# Changing a nanobody's contacts with an OB-fold protein, one design at a time

The target is a Zn-ribbon domain-containing OB-fold protein from unclassified *Salinibacterium*.

Target sequence: MNHPVVIRDAASSDFFEALSRDVFLLTRDRETGRVLDVQETPHMDPDRIEQFAASGYATVVSSSIIHIRGAGGVPSRDFVGIVRLDEGPWWWTRFGEVDSLLPEGARMRVAFDKSSVDRGGEVIPFFVPRIP

Starting nanobody, the binder, with both chains numbered sequentially as shown: QVQLQESGGGLVQAGGSLRLSCAASGSIDGVVMMGWYRQAPGKEREFVAGIFIDGKTVYADSVKGRFTISRDNDTVYLQMNSLKPEDTAVYYCAAPSFPNIIFLGRLAYWGQGTQVTVSS

A model of the two together, with the target as the first chain:
Amino acid sequence: MNHPVVIRDAASSDFFEALSRDVFLLTRDRETGRVLDVQETPHMDPDRIEQFAASGYATVVSSSIIHIRGAGGVPSRDFVGIVRLDEGPWWWTRFGEVDSLLPEGARMRVAFDKSSVDRGGEVIPFFVPRIP
Amino acid sequence: QVQLQESGGGLVQAGGSLRLSCAASGSIDGVVMMGWYRQAPGKEREFVAGIFIDGKTVYADSVKGRFTISRDNDTVYLQMNSLKPEDTAVYYCAAPSFPNIIFLGRLAYWGQGTQVTVSS
């Protein structure tokens, strides 16, 4: 399935650069250690912000199937939802390597979708089942 | 580009109700879910409720049974019943787009926020 080409901005540049190296970059409040939602950082003192590599593990909060029309009008399905990262924040995501809805509580790991790179797009994180 | 405009906040006594609205405008192609977050002073922004394009809903445990999210085309509503002082916060609407919902930050669209104050 093709994705729209993602365009980074100045605030997201470090995040996408890390993704190109298979690193899921998070930010935290240096003083409290609280992991920040990326949307919070423009509203905070930059001197309080610290970046770090996330574990890449998460737990499903909710999942859903969206039904779309693919190329040529062919029906297609995509799995989307919300995970809670082991570091704390909830993350809206696409799911891969699944053929049915994921139950709440399912353990997931981050993967990196590089399918748009040859079209000038960014590496996109998504979550797949964690298999022990 | 998507613009989100929240409305419906205000001052209410504990036990009361408010209905928040979030109107989306602009290029909303690829928007697969919309939702609400809130942030109280000195606390982290937290997820409140979300609704997927297929109508499935998800709620934070702290609001289950009291809040109801719904969607009518490009407008998402949050019905907040049995309000408690702990619900006092700025409420933000968010509209992450597919596949861009896998990036928070500038790839998700946010409103400016609407204040909800619940007095005891």

The structures and the effects on binding described here were all computed with a predictive model, not measured in a laboratory.

## 1. Positions 101, 103 and 104

The first design carried three substitutions in CDR3: I to Q at position 101, F to G at position 103 and L to F at position 104. In the starting binder, I101 lay against target W92 and T93, F103 against target F15, and L104 against target D37 and W91. When these substitutions were modeled together, the complex with the target was essentially unaffected, and the starting binder remained the best design so far. Q101 kept its contact with target T93 and its backbone hydrogen-bonded to target W91, while G103 and F104 made only light contact. Binder R45 gained a hydrogen bond to target Q39, which may have helped offset the lost hydrophobic contact.

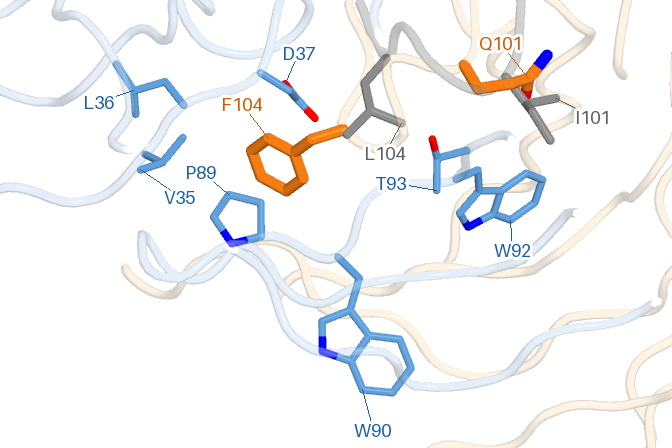
I to Q at position 101 and L to F at position 104, with the old binder side chains in gray, the new ones in orange and target residues including D37, W91, W92 and T93 in blue. Dashes in these pictures mark polar contacts in a single prediction; the discussion ignores those that don't recur across predictions.

## 2. Positions 52, 98 and 107

The next design combined F to N at position 52 in CDR2 with F to L at position 98 and L to A at position 107, both in CDR3. F52 had rested on target S64, V80 and G81, F98 on target M1, H3 and R94, and L107 on target V6 and F16. Together, these substitutions were predicted to weaken binding to the target, so the starting binder was kept. The new side chains could not be placed with confidence, so their contacts cannot be described. A plausible reason is the loss of hydrophobic bulk, since each replacement was smaller or more polar, but the three effects cannot be separated.

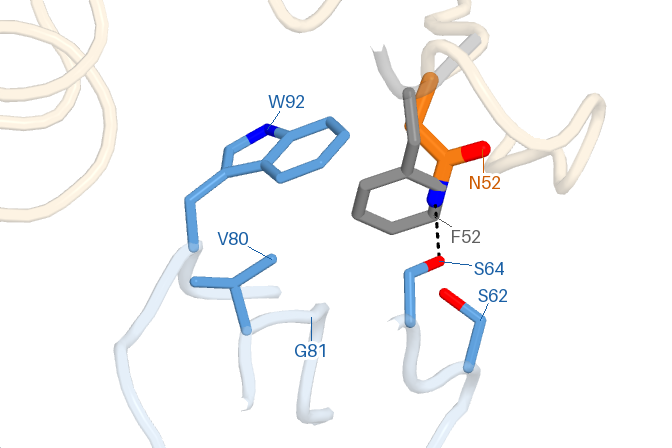
F to N at position 52 of the binder, near target S64, V80 and G81.

## 3. Position 103

This design made one substitution, F to I at position 103 in CDR3, where F103 had lain against target F15. Predicted effect on the binder's hold on the target: looser. The starting binder was still the best design so far. With nothing else altered, the drop belongs to this substitution, although the position of I103 was too uncertain to show which contacts changed. I is hydrophobic like F but lacks an aromatic ring, so the loss of a ring facing target F15 may have mattered.

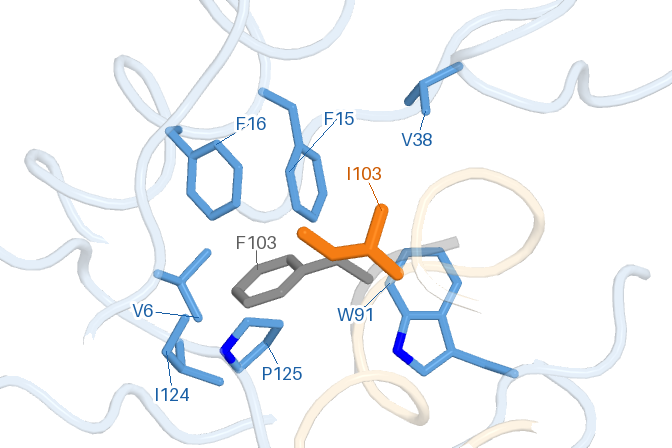
F to I at position 103 of the binder, near target F15 and its neighbors.

## 4. Positions 58, 105 and 107

Here V to Q at position 58 in CDR2 was joined by G to N at position 105 and L to F at position 107 in CDR3. V58 had touched target S62, the backbone of G105 had hydrogen-bonded to target Q39, and L107 had sat against target V6 and F16. Given these substitutions, predicted binding to the target dropped, and the design was not carried forward. No reliable placement emerged for the new residues. Q58 put a polar group where a small hydrophobic one had been, which may have cost something, but the combination does not show which substitution did the harm.

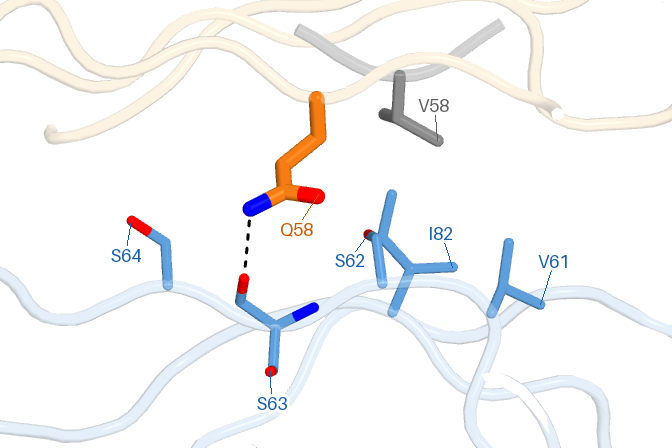
V to Q at position 58 of the binder, with target S62 and its neighbors.

## 5. Positions 52, 103 and 105

F to N at position 52 returned, now with F to S at position 103 and G to P at position 105. The starting residues were still in place: F52 against target S64, V80 and G81, F103 against target F15, and G105 with its backbone hydrogen bond to target Q39. When the three substitutions were modeled, the complex was predicted to be destabilized, and the best design so far did not change. The new contacts could not be resolved. Two aromatic side chains had given way to small polar ones, a likely source of loss. P also lacks the backbone N–H of other residues, but its separate effect is unknown.

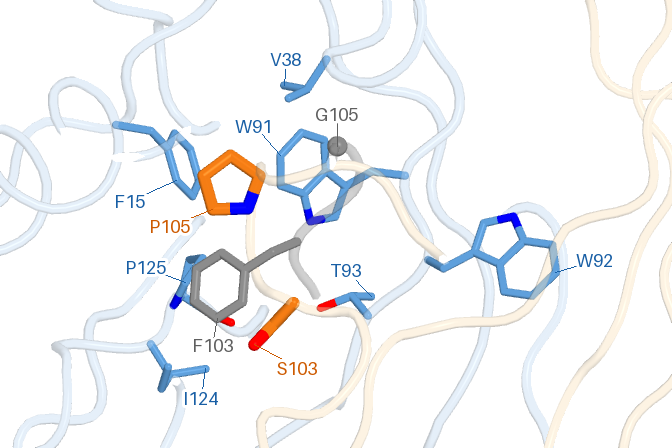
F to S at position 103 and G to P at position 105 of the binder, near target F15, W91 and P125.

## 6. Position 100

The only substitution in this design was N to S at position 100 in CDR3. N100 had made no more than slight contact with target V6. The substitution was predicted to leave binding to the target essentially unchanged, and the starting binder stayed in place. S100 had no lasting contact with the target. Elsewhere, binder E44 came near target E40, a pairing of like charges that would not be expected to help. The simplest inference is that a residue contributing so little could be exchanged at little cost.

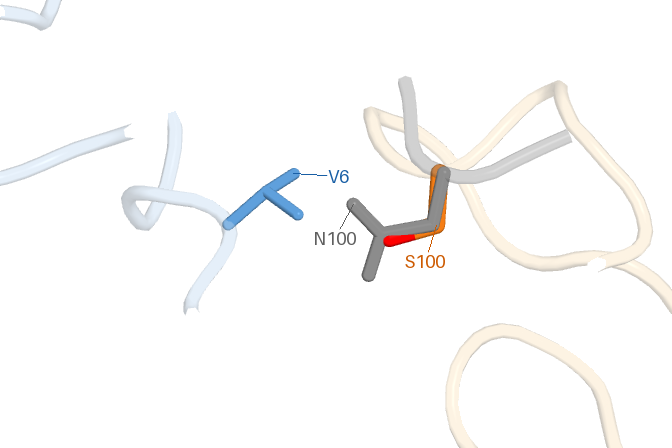
N to S at position 100 of the binder, near target V6.

## 7. Positions 52, 56 and 106

This design changed F to W at position 52 and K to R at position 56, both in CDR2, and R to E at position 106 in CDR3. F52 touched target S64, V80 and G81. K56 hydrogen-bonded to the backbone of target S63, and R106 formed a salt bridge with target D9 while resting on target A11. Predicted effect on the binder's hold on the target: tighter. This became the best design so far.

W52 kept the earlier contacts, reached target I82 and hydrogen-bonded to target S62. R56 moved to target L101, while E106 replaced the salt bridge with a like charge near target D9. The larger aromatic surface of W52 may have outweighed that unfavorable pairing, but the three substitutions were not tested apart.

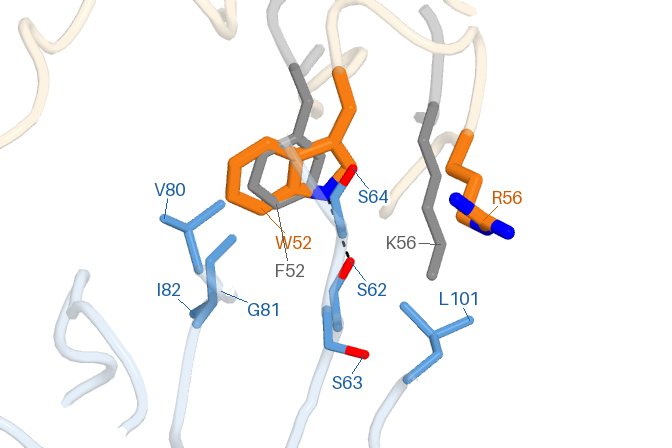
F to W at position 52 and K to R at position 56 of the binder, with target S62, S64, V80, I82 and L101.

## 8. Position 105

Built on that design, the next one changed G to F at position 105 in CDR3. G105 now had only a faint contact with target Q39. Given this substitution, predicted binding to the target rose, and F105 was carried forward. F105 lay firmly against target Q39. Because this was the only substitution, the predicted gain can be assigned to it. The likely reason is size: G has no side chain beyond hydrogen, whereas F offers a broad surface.

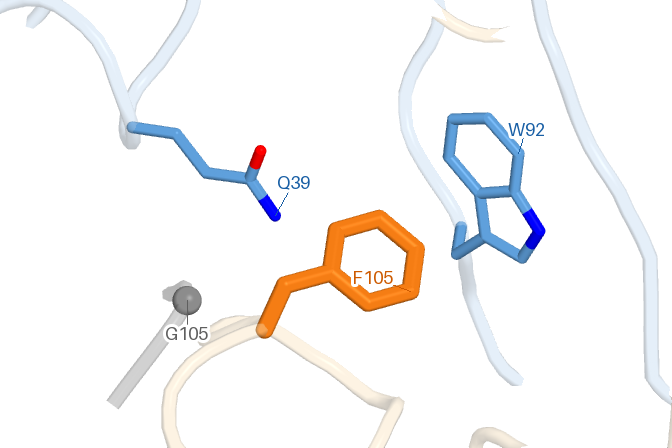
G to F at position 105 of the binder, near target Q39 and W92.

## 9. Position 96

One substitution followed, P to I at position 96, near the start of CDR3. P96 had touched target W92 in the starting binder but no longer had a steady contact in the best design so far. When the substitution was modeled, the complex with the target was stabilized, and I96 was kept. I96 settled against target W92. Nearby, I101 regained target T93, and L104 reached target F15 and P125. A hydrophobic side chain able to cover part of an aromatic one is a reasonable explanation for the predicted gain.

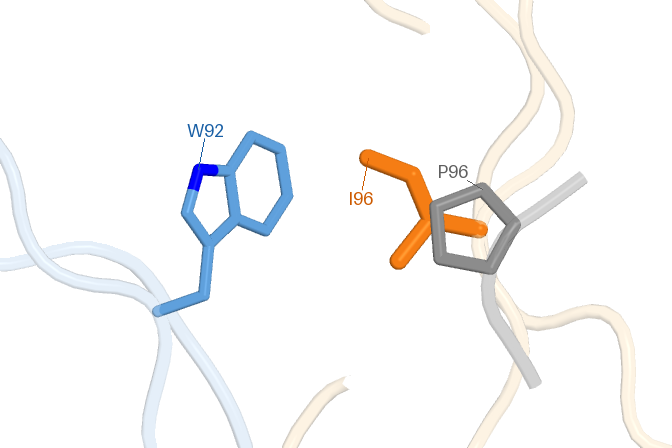
P to I at position 96 of the binder, with target W92.

## 10. Positions 33, 105 and 108

This design brought together M to I at position 33 in CDR1, F to V at position 105 and A to L at position 108, the last two in CDR3. M33 sat against target W92. F105 had by now spread over target S12, F15 and V38, while A108 only grazed target Q39. The combination was predicted to weaken binding to the target, so the best design so far was retained. I33 still met target W92, and L108 gained a firmer contact with target Q39, but V105 had no steady contact at all. V is much smaller than F, so lost reach at position 105 is a likely contributor, though not an isolated one.

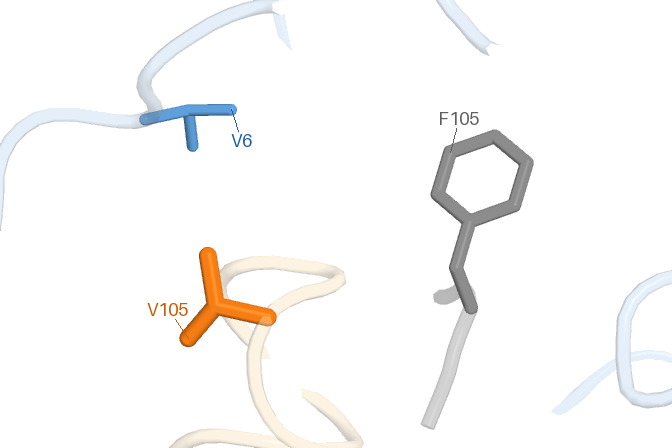
F to V at position 105 of the binder, with target V6 nearby.

## 11. Positions 52, 98 and 103

Three hydrophobic positions changed at once: W to L at position 52, F to T at position 98 and F to Q at position 103. W52 hydrogen-bonded to target S62 and covered target S64, V80, G81, I82 and W92. F98 now lay against target I66, D78, V80 and R94, and F103 against target V6. Predicted effect on the binder's hold on the target: far looser. The design was set aside. Its new contacts could not be read with confidence. The large drop is consistent with losing three aromatic side chains together, but it does not rank their importance.

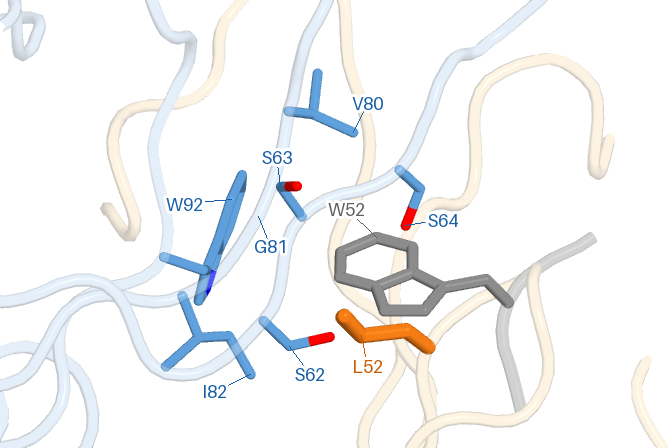
W to L at position 52 of the binder, with target S62, S64, V80, I82 and W92.

## 12. Positions 54, 56 and 103

The next design paired D to Q at position 54 and R to T at position 56 in CDR2 with F to L at position 103 in CDR3. D54 hydrogen-bonded to target S64, R56 rested on target L101, and F103 touched target V6. Given these substitutions, predicted binding to the target stayed about level, and the best design so far was unchanged. L103 preserved the contact with target V6, whereas Q54 and T56 kept only light ones. The contacts do not explain why losing the hydrogen bond and the contact with target L101 cost so little.

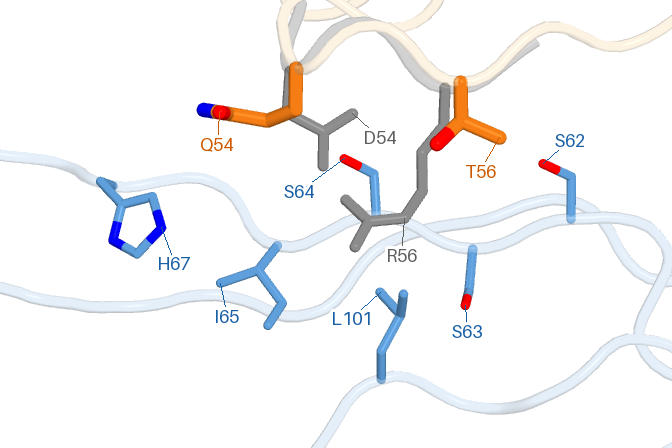
D to Q at position 54 and R to T at position 56 of the binder, with target S62, S64, I65, H67 and L101.

## 13. Positions 57, 102 and 105

T to K at position 57 in CDR2 was combined with I to V at position 102 and F to L at position 105 in CDR3. T57 had been only marginally close to target S62. I102 lay against target H3 and I124, and F105 against target S12, F15 and V38. When the three were modeled, the complex was essentially unaffected, and none was carried forward. V102 shifted to target R94, while K57 and L105 had no steady contact. F103 also lost target V6. On contacts alone a drop might have been expected, so this result remains unexplained.

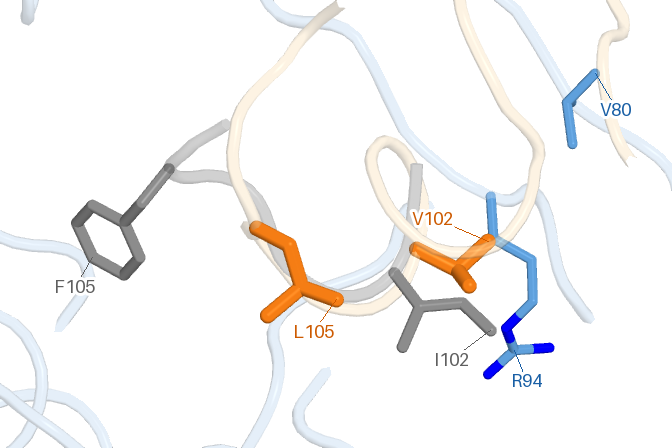
I to V at position 102 and F to L at position 105 of the binder, with target V80 and R94.

## 14. Positions 58, 59 and 108

This design changed V to T at position 58 and Y to M at position 59 in CDR2, along with A to Y at position 108 in CDR3. V58 now lay against target S62, I82 and W90. Y59 made slight contact with target W90, as A108 did with target Q39. Together the substitutions were predicted to weaken binding to the target, and the best design so far stood. Y108 gained a hydrogen bond to target Q39, but T58 kept only target S62. The more polar T58 may suit the hydrophobic surface of target I82 and W90 less well than V did, although the other substitutions could also have contributed.

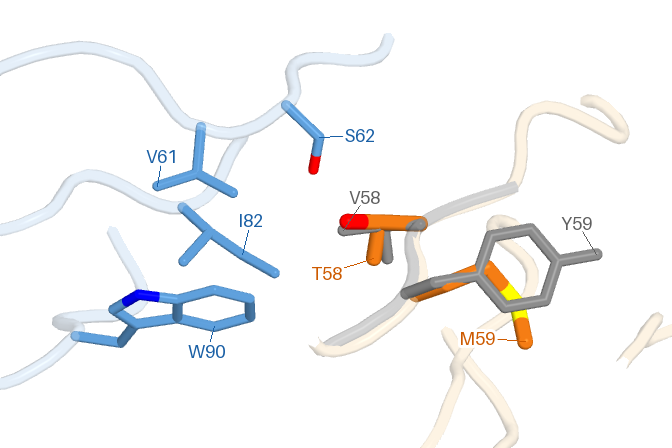
V to T at position 58 and Y to M at position 59 of the binder, with target S62, I82 and W90.

## 15. Positions 101, 102 and 104

Three neighboring CDR3 positions changed here: I to L at position 101, I to F at position 102 and L to F at position 104. I101 touched target V80, W92 and T93, I102 touched target H3 and I124, and L104 touched target F15, W91 and P125. Predicted effect on the binder's hold on the target: tighter. All three substitutions were carried forward. L101 kept target V80 and W92. F102 added target P4 and R94, while F104 added target F16 and a backbone hydrogen bond to target Q39. Broader aromatic surfaces at positions 102 and 104 probably helped, but the gain belongs to the set.

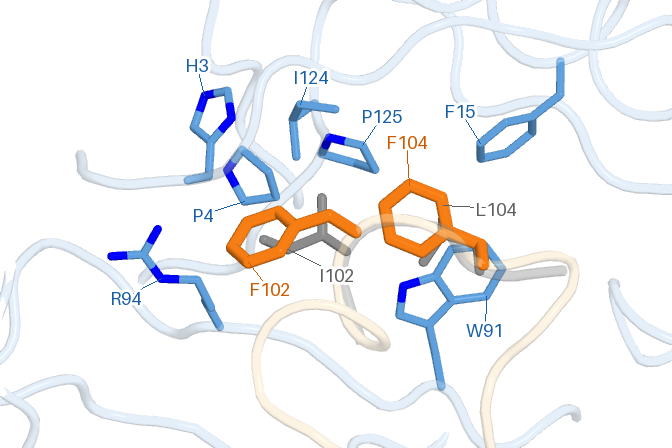
I to F at position 102 and L to F at position 104 of the binder, with target H3, F15, W91, R94, I124 and P125.

## 16. Positions 59, 98 and 104

This design changed Y to S at position 59, F to A at position 98 and F to L at position 104. Y59 was only loosely near target W90. F98 lay against target I66, I68, D78 and R94, and F104 against target F15, F16, W91 and P125, with its backbone hydrogen-bonded to target Q39. Given these substitutions, predicted binding to the target dropped, and the design was not kept. A98 lost all steady contact, and L104 lost target P125 and the hydrogen bond. The small A98 side chain probably left part of the target uncovered, but its share of the loss is unknown.

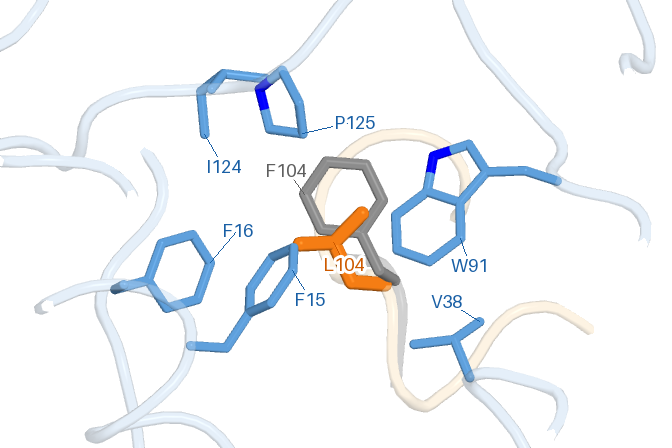
F to L at position 104 of the binder, with target F15, F16, W91 and P125.

## The best design overall

The design from section 15 finished as the best, with predicted binding far stronger than that of the starting nanobody. It carries W52, R56, I96, L101, F102, F104, F105 and E106.

Final binder sequence: QVQLQESGGGLVQAGGSLRLSCAASGSIDGVVMMGWYRQAPGKEREFVAGIWIDGRTVYADSVKGRFTISRDNDTVYLQMNSLKPEDTAVYYCAAISFPNLFFFFELAYWGQGTQVTVSS

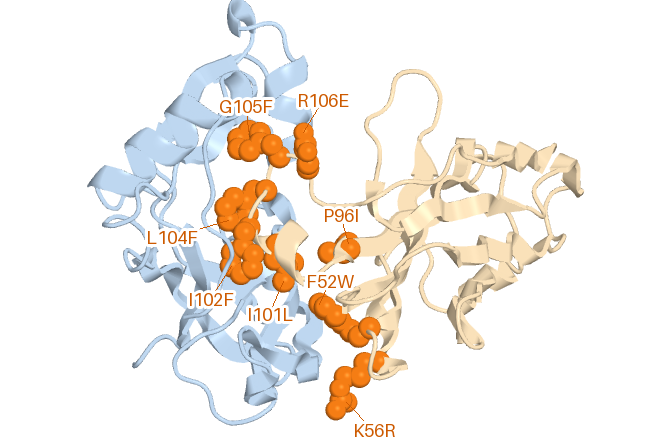
The whole final complex, with the target in pale blue, the binder in pale orange and the side chains that differ from the start shown as orange spheres.

## What this target wants from a binder

The predictions favor a broad hydrophobic, largely aromatic surface, carried mainly by CDR3 and supported by CDR2. The clearest evidence comes from substitutions made alone: I at position 96 against target W92, and F rather than G at position 105. At position 105, V and L both lost steady contact, but the L combination held level, so F is favored rather than required.

At position 52, W is the best supported choice, with N and L appearing only in weaker combinations. F at position 98 is similarly favored over L, T or A, and V at position 58 over Q or T. F at positions 102 and 104 and L at position 101 arrived together in a gain, so their separate value is unproven. Position 103 is less settled: replacing F with I alone was unfavorable in the starting binder, yet G and later L appeared in combinations that held level.

Polar contacts seem secondary. The hydrogen bond from D54 to target S64 and the contact of R56 with target L101 were lost together at little predicted cost. E106 sits near target D9 in the final design, but its like charge is not a feature to copy on this evidence. The main thing to avoid is trimming several large hydrophobic side chains at once, the change that came with the largest predicted loss.